A phenylalanine on one of the target's helices, next to a strand with backbone groups free for pairing, was the most distinctive residue of the site. The target was a transporter from Bacillota, possibly a single domain of it, and the binder was a 65-residue minibinder. None of the binders described here was made or assayed, so all structures and effects on binding are predictions.

Target sequence: MEEVEEEETQEKETQLESNPTFEKQVVTLVNQVRKEHGLDPLQQSQRVGGVARDKSIDMAEHNYFSHQSPNYGSPFDMLEAYGISYRAAGENIAMGQGSPEQVMDSWMNSEGHRKNILSENFNQLGVGFIKEDGQTYWTQIFISN

Starting binder sequence: RIVAYRLYGEDSAFMMEPDPDDEDPDDPRKYFDLEDAAAAGFTKLVAVDEDGDEYWYDIAELLAQ

The predicted pose of the binder on its target:
Amino acid sequence: MEEVEEEETQEKETQLESNPTFEKQVVTLVNQVRKEHGLDPLQQSQRVGGVARDKSIDMAEHNYFSHQSPNYGSPFDMLEAYGISYRAAGENIAMGQGSPEQVMDSWMNSEGHRKNILSENFNQLGVGFIKEDGQTYWTQIFISN
Amino acid sequence: RIVAYRLYGEDSAFMMEPDPDDEDPDDPRKYFDLEDAAAAGFTKLVAVDEDGDEYWYDIAELLAQ
Repeated sequence: MEEVEEEETQEKETQLESNPTFEKQVVTLVNQVRKEHGLDPLQQSQRVGGVARDKSIDMAEHNYFSHQSPNYGSPFDMLEAYGISYRAAGENIAMGQGSPEQVMDSWMNSEGHRKNILSENFNQLGVGFIKEDGQTYWTQIFISN
Repeated sequence: RIVAYRLYGEDSAFMMEPDPDDEDPDDPRKYFDLEDAAAAGFTKLVAVDEDGDEYWYDIAELLAQ
């Protein structure tokens, strides 16, 4: 009688949950705040949003929280690797907030994050959200080209 | 020959290219108020040259000069 190996050598695939609605809602909230400050809206970019989502995935899968990725390098290296041209760029990251409203509130209460959100240097925005095992990761990437 | 400046905080980052017509792009103070950057939580400034080499500076140390 041959015993079937039931060893869990097949690691359970980590459940990564994206949320395009959350990503769009963050763009809407950014543009709402920008309008209140007399600024032009940022255009949501699918290409930049793809970079932002991949950054959030990278942080979740590799268990780090930093602008420097062990896999992609800096956010600027990452944009270049994706073939995205820019003359100015910015990145805001966050971990743990459960909604677009929460993460926007946290970012707007931080001067460095707020400076990116309210900058006149950018015209495009991409947002990436990932939830993994109850932990959330948010990335905003801003560019101007 | 600096072609990019970057600012890093813990969870915010910013980059810009100097104006290509700028005759002296090697002075970061032309592009940033370093006291405002420090107050906003940026701690590192990086200059990137045309060969892609990075020169890392601590903003607090720059302000102490």

In the starting model, the binder's second strand ran along the target's strand, with backbone hydrogen bonds from binder Ala13, Met15 and Glu17 to target Glu91, Ala89 and Arg87, respectively. Binder Asp11, in the preceding loop, extended the pairing to target Ile93. The target's phenylalanine, Phe76, lay against binder Arg6, Tyr8 and Met15. Each candidate was compared with the parent, meaning the best design up to that point. Substitutions always refer to the binder.

The first candidate changed methionine 15 to asparagine and methionine 16 to glutamate, and it ranked lower than the starting design. Met15 had rested against target Phe76 and Tyr86, while Met16 only grazed target Arg87 and Ala88. The candidate could not be placed reliably on the target. A polar amide may have suited the aromatic patch poorly, but the two effects could not be separated.

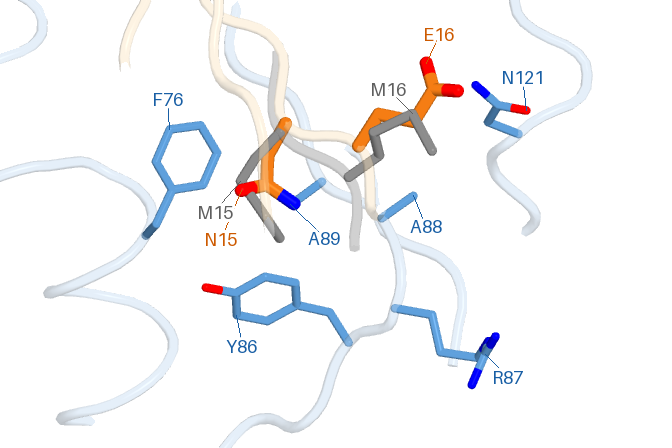
Methionine 15 to asparagine and methionine 16 to glutamate near target Phe76, Tyr86 and Arg87, with old side chains gray, new ones orange and target residues blue. Each close-up shows one of several predicted models, with close polar atoms joined by dashes; the description keeps to bonds found in a majority of the models.

Changing methionine 15 to alanine was predicted to boost binding greatly. Alanine gave up the contact with target Tyr86 but kept both the contact with Phe76 and the backbone bond to Ala89. Binder Ala13 now also reached Phe76, and binder Arg6 formed a salt bridge with target Asp77. The shorter side chain plausibly allowed closer seating, outweighing a lost bond from binder Pro18 to target Arg87 and the approach of binder Glu54 to the like-charged Asp77. This candidate became the parent.

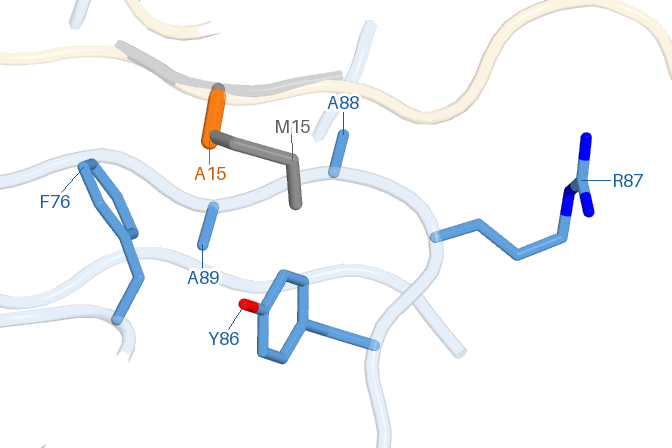
Methionine 15 to alanine, with target Phe76, Tyr86 and Ala89.

A candidate combining aspartate 11 to tyrosine with alanine 15 to histidine ranked about level with the parent, which was retained. Tyr11 kept the backbone bonds but lost the aspartate's side-chain hydrogen bond and packing with target His113. His15, on the second strand, added contacts with target Tyr86 and Ala89, while the salt bridge from binder Arg6 disappeared. Gains and losses may have cancelled.

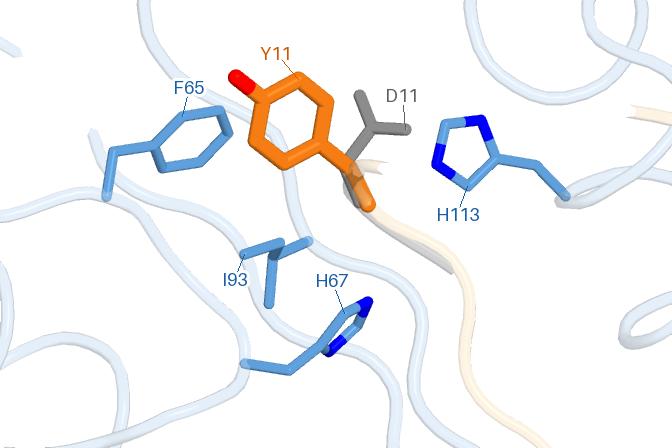
Aspartate 11 to tyrosine, with target Phe65, His67, Ile93 and His113.

Aspartate 11 to glutamate together with serine 12 to isoleucine was inferior by the score. Glu11 preserved the charge but not the side-chain hydrogen bond to target His113, perhaps because it was too long. Ile12 still touched target Gly112 and His113, but lacked the hydroxyl that had bonded to target Asn92, Asn116 and the Gly112 backbone. Either loss could have mattered in this polar corner.

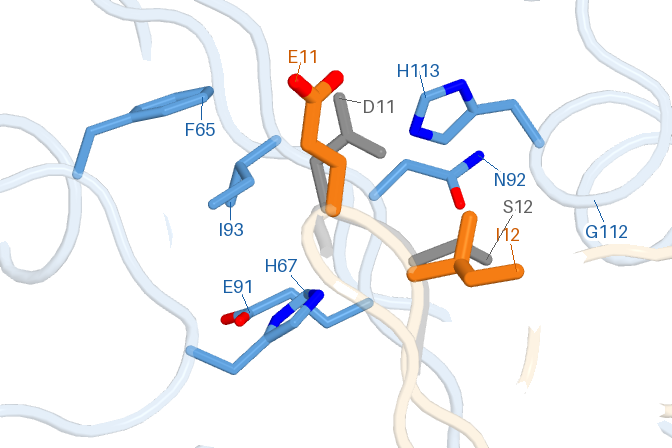
Aspartate 11 to glutamate and serine 12 to isoleucine, with target Asn92, Ile93, Gly112 and His113.

Predicted binding was sharply diminished when alanine 15 to tyrosine was paired with alanine 40 to methionine. Ala15 had faced target Phe76, and Ala40, on the binder's helix, had sat against target Glu111 with a backbone bond to Gly112. No dependable arrangement of the complex emerged. Added bulk at either close approach could have forced the proteins apart.

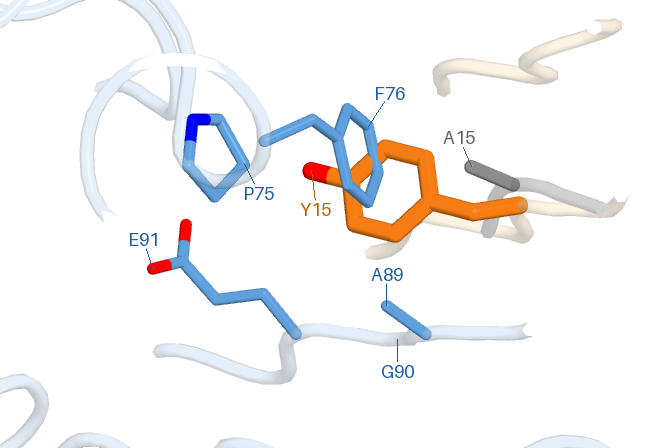
Alanine 15 to tyrosine, laid onto the parent's pose, with target Pro75, Phe76 and Ala89.

The next candidate carried aspartate 11 to asparagine and tryptophan 56 to histidine, and it ranked lower. Asn11 retained the packing and backbone bonds, yet its neutral amide did not reproduce the side-chain bond to target His113. On the fourth strand, His56 lost the tryptophan's faint contact with target Gln68, and binder Tyr8 lost its hydrogen bond to the same residue. The blame could not be assigned to one substitution.

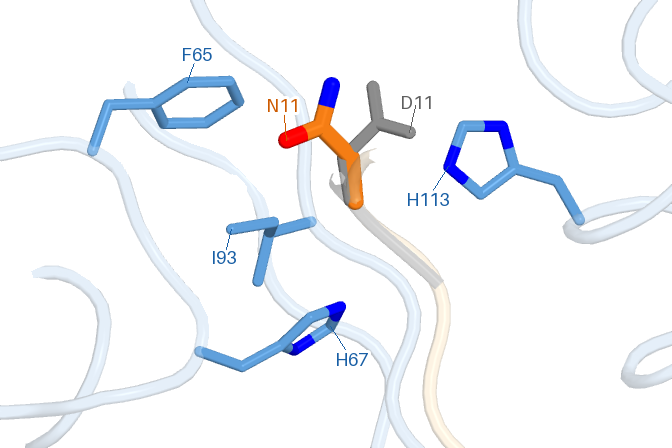
Aspartate 11 to asparagine, with target Phe65, His67, Ile93 and His113.

On its own, aspartate 11 to tyrosine was inferior to the parent by the score. The ring lay against target Phe65 and Ile93, but the side-chain bond and packing with His113 were again missing. Since glutamate and asparagine had also failed to make that bond, a short carboxylate appeared to fit best here. The result also suggested that His15 had compensated for this tyrosine in the earlier pairing.

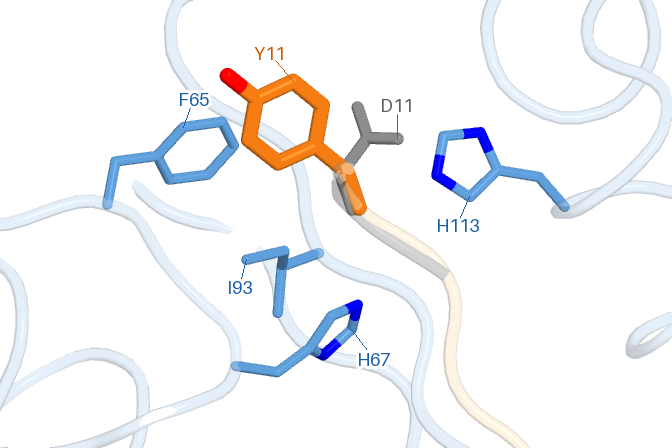
Aspartate 11 to tyrosine as a single substitution, with target Phe65, His67, Ile93 and His113.

With phenylalanine 14 to leucine and proline 20 to glycine, the candidate ranked far lower. Phe14, on the second strand, had packed against target Asn121 and Phe122, whereas leucine met Lys115 instead. Pro20 had only brushed target Arg87, and glycine made no lasting contact. Losing the aromatic packing was a likely cause, although a more flexible loop may have contributed.

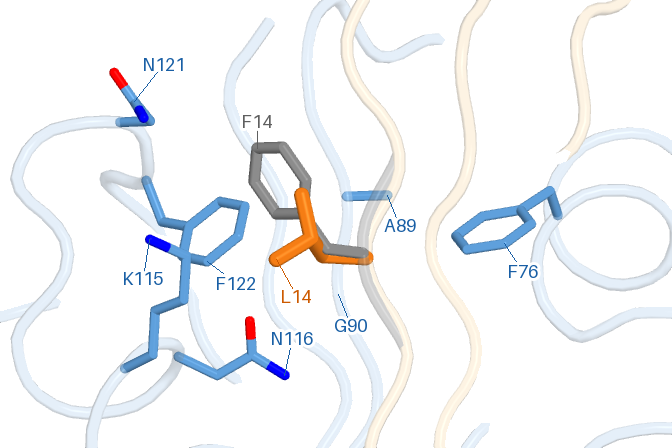
Phenylalanine 14 to leucine, with target Lys115, Asn116, Asn121 and Phe122.

Methionine 16 to isoleucine combined with glutamate 17 to valine was predicted to boost binding. Ile16 remained at the margin of the interface. Val17 gave up the glutamate's salt bridge with target Arg87, but kept the packing and backbone bond there and added contact with target Tyr86. Both new residues are beta-branched and favor strands, which may have steadied the pairing. The two were carried forward together in the new parent.

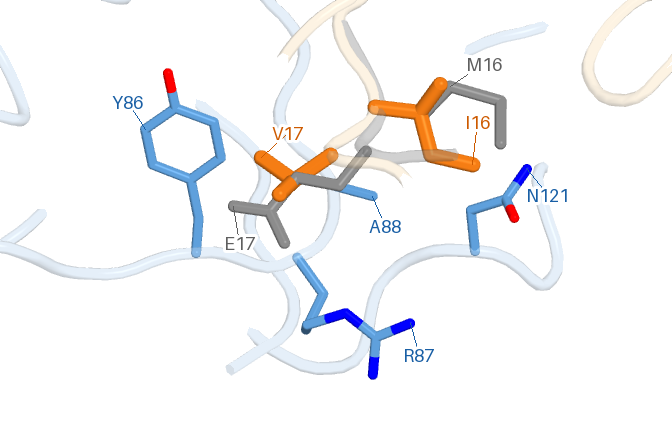
Glutamate 17 to valine and methionine 16 to isoleucine, with target Tyr86, Arg87, Ala88 and Asn121.

A candidate with arginine 6 to tyrosine and valine 17 to proline was far inferior by the score. Arg6, on the first strand, had touched target Phe76 and paired with Asp77, and Val17 had bonded to the backbone of target Arg87. The modelled placement was uncertain. Proline has no backbone amide hydrogen and probably disturbed the strand pairing, though the tyrosine may also have played a part.

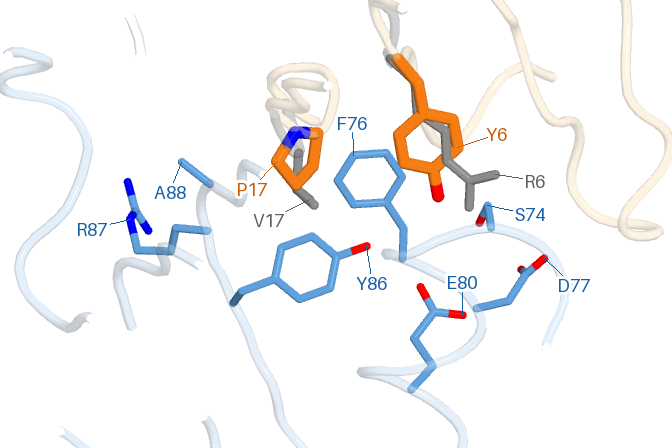
Arginine 6 to tyrosine and valine 17 to proline, with target Phe76, Asp77, Tyr86 and Arg87.

Alanine 15 to glutamate, made alongside lysine 44 to tyrosine, was predicted to diminish binding severely. Position 44 stayed clear of the target with either residue. Glu15 gained packing and a hydrogen bond with target Tyr86, but binder Val17 lost its contact with that ring and binder Arg6 lost its salt bridge. Burying a charge against target Phe76 may have cost more than the new bond returned.

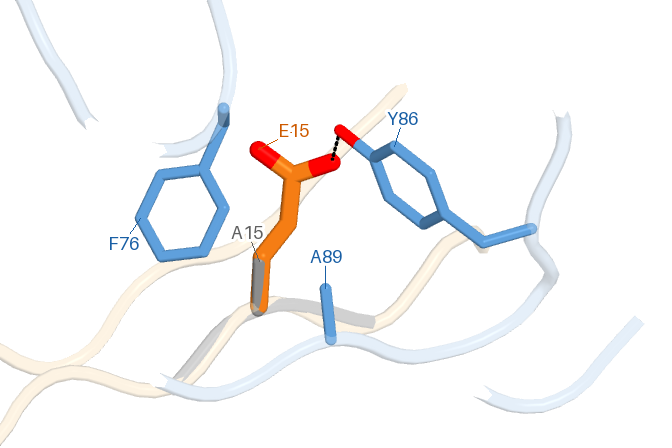
Alanine 15 to glutamate, with target Phe76, Tyr86 and Ala89.

Introducing alanine 4 to glutamate and serine 12 to threonine gave a candidate that was superior by the score. Ala4, on the first strand, had made no stable contact, whereas Glu4 reached target Tyr86 to pack and hydrogen-bond. Thr12 bonded to target Asn92 and Asn116, as serine had done in only some earlier models, so its extra methyl group may have held the hydroxyl in place. Neither substitution could be credited alone, and both entered the new parent.

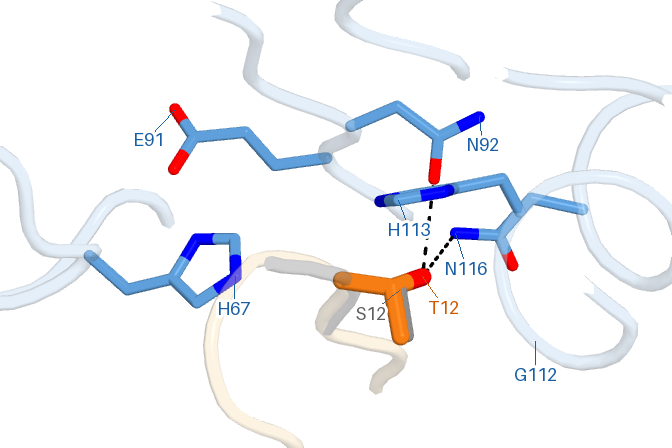
Serine 12 to threonine, with target His67, Asn92, His113 and Asn116.

The single substitution of glutamate 4 to arginine ranked far lower. Arginine kept a hydrogen bond to target Tyr86 and gained a salt bridge with target Glu80, but no longer packed against the tyrosine. Binder Tyr8 also lost its bond to target Gln68. These changes did not readily explain so large a drop, although placing another positive charge near binder Arg6 may have been unfavorable.

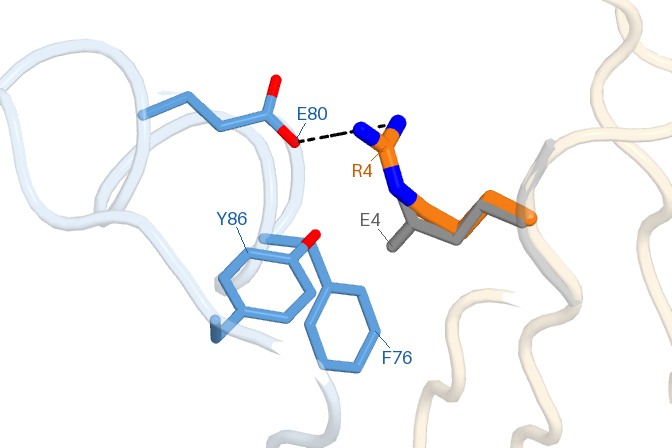
Glutamate 4 to arginine, with target Phe76, Glu80 and Tyr86.

Threonine 12 to aspartate with phenylalanine 14 to valine was predicted to diminish binding. Asp12 exchanged the bonds to target Asn92 and Asn116 for one to the His113 backbone. Val14 no longer reached target Asn121 or Phe122, and binder Glu4, Arg6 and Tyr8 each lost an interaction. As with leucine, a smaller aliphatic residue seemed a poor replacement for the ring, though neither was examined alone.

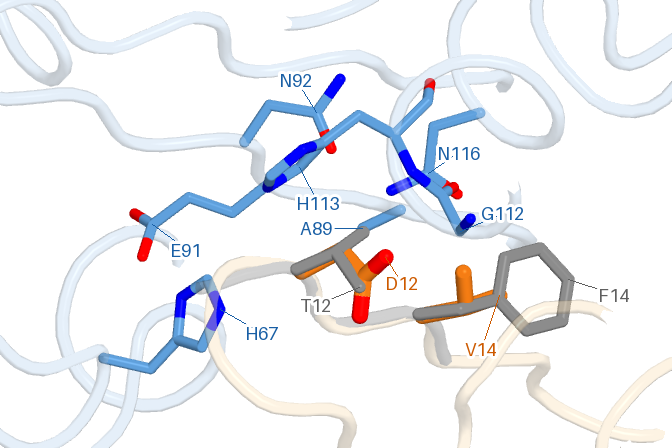
Threonine 12 to aspartate and phenylalanine 14 to valine, with target His67, Asn92, His113 and Asn116.

Changing arginine 6 to serine left predicted binding essentially unchanged, and the parent was kept. Serine still touched target Phe76, but the salt bridge with Asp77 was gone, as was the bond from binder Tyr8 to target Gln68. The bridge therefore seemed to contribute little, and its loss probably did not account for the earlier declines.

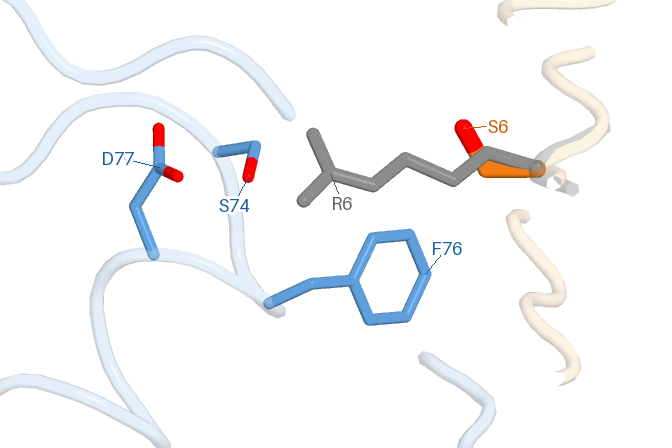
Arginine 6 to serine, with target Ser74, Phe76 and Asp77.

The pairing of alanine 15 to threonine with valine 17 to aspartate ranked much lower. Both positions had joined the target's strand through their backbones, with their side chains against target Phe76 and Tyr86, respectively. The candidate had no trustworthy bound model. Threonine's branch may have crowded Phe76, or aspartate, a poor strand former, may have loosened the pairing.

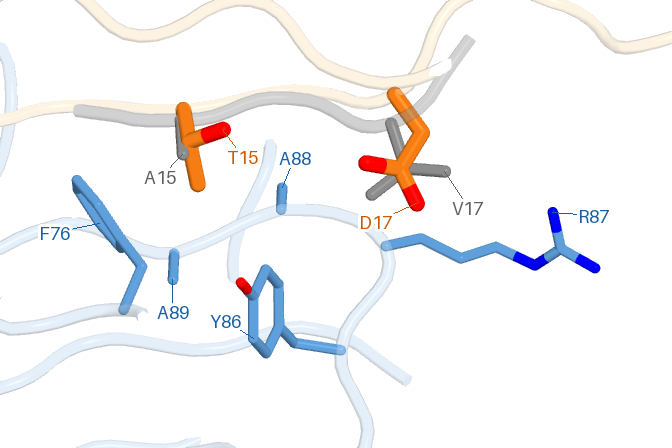
Alanine 15 to threonine and valine 17 to aspartate, with target Phe76, Tyr86, Arg87 and Ala89.

A large fall in predicted binding followed alanine 13 to glutamine and alanine 40 to glutamine. Ala13 had fitted against target His67 and Phe76 while pairing with the Glu91 backbone, and Ala40 had met the target's helix at Glu111 and Gly112. The complex could not be modelled with confidence. One or both spaces were probably too tight for glutamine.

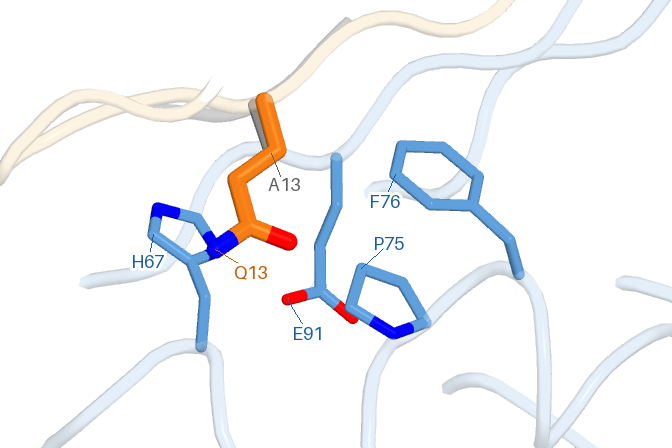
Alanine 13 to glutamine, with target His67, Pro75, Phe76 and Glu91.

Arginine 6 to leucine combined with aspartate 11 to histidine was markedly inferior by the score. The parent's residues had engaged target Phe76 and Asp77 from position 6, and Phe65, Ile93 and His113 from position 11. No reliable placement was found for the candidate. Earlier results made the loss of Asp11 the likelier cause, but a contribution from leucine could not be excluded.

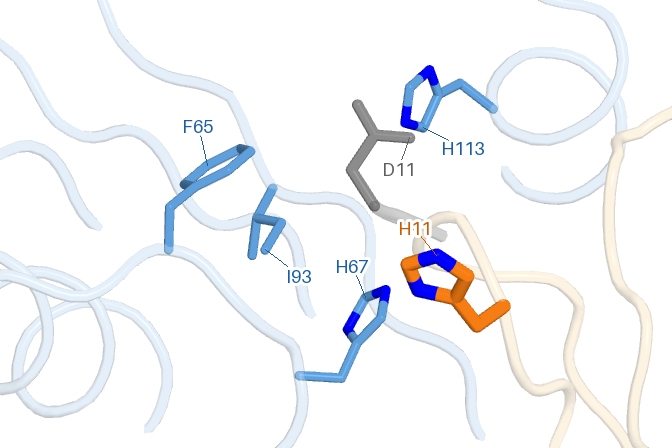
Aspartate 11 to histidine, laid onto the parent's pose, with target Phe65, His67, Ile93 and His113.

The best design overall carried alanine 4 to glutamate, serine 12 to threonine, methionine 15 to alanine, methionine 16 to isoleucine and glutamate 17 to valine. It ranked far higher than the starting design, and its interface was predicted with confidence.

Final binder sequence: RIVEYRLYGEDTAFAIVPDPDDEDPDDPRKYFDLEDAAAAGFTKLVAVDEDGDEYWYDIAELLAQ

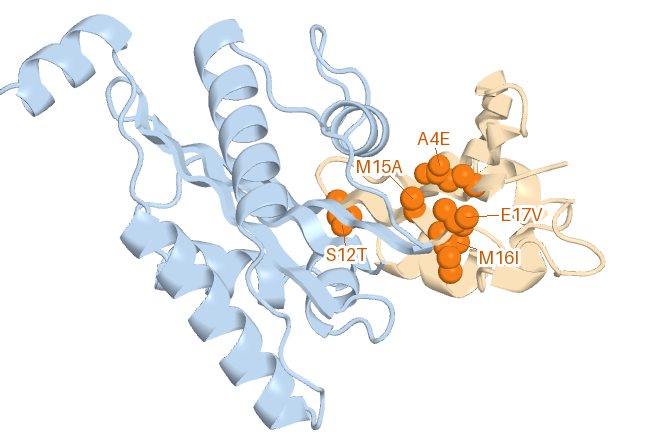
The whole final complex, with the target pale blue, the binder pale orange and the side chains that differ from the start as orange spheres.

For this target, the predictions favored a binder whose residues 11 to 17 paired backbone to backbone with the target strand from Ile93 to Arg87. At one end, they favored aspartate at binder position 11, for target His113, and a small hydroxyl-bearing residue at 12, for target Asn92 and Asn116. In the middle, they favored phenylalanine at 14 against target Phe122, and alanines at 13 and 15 against target Phe76. Alanine at 15 gave the only gain traced to a single substitution, although histidine also appeared to be accommodated. At the other end, they favored isoleucine and valine at 16 and 17, with glutamate at 4 reaching target Tyr86.

The clearest things to avoid were tyrosine at binder position 11 and arginine at 4. Evidence from paired substitutions also argued against other replacements of Asp11, aliphatic residues at 14, a charge at 15, proline or aspartate at 17, and larger side chains at 13 and 40. Salt bridges to target Asp77, Glu80 and Arg87 were poor guides to rank, and the predictions instead favored close packing around an intact strand pairing.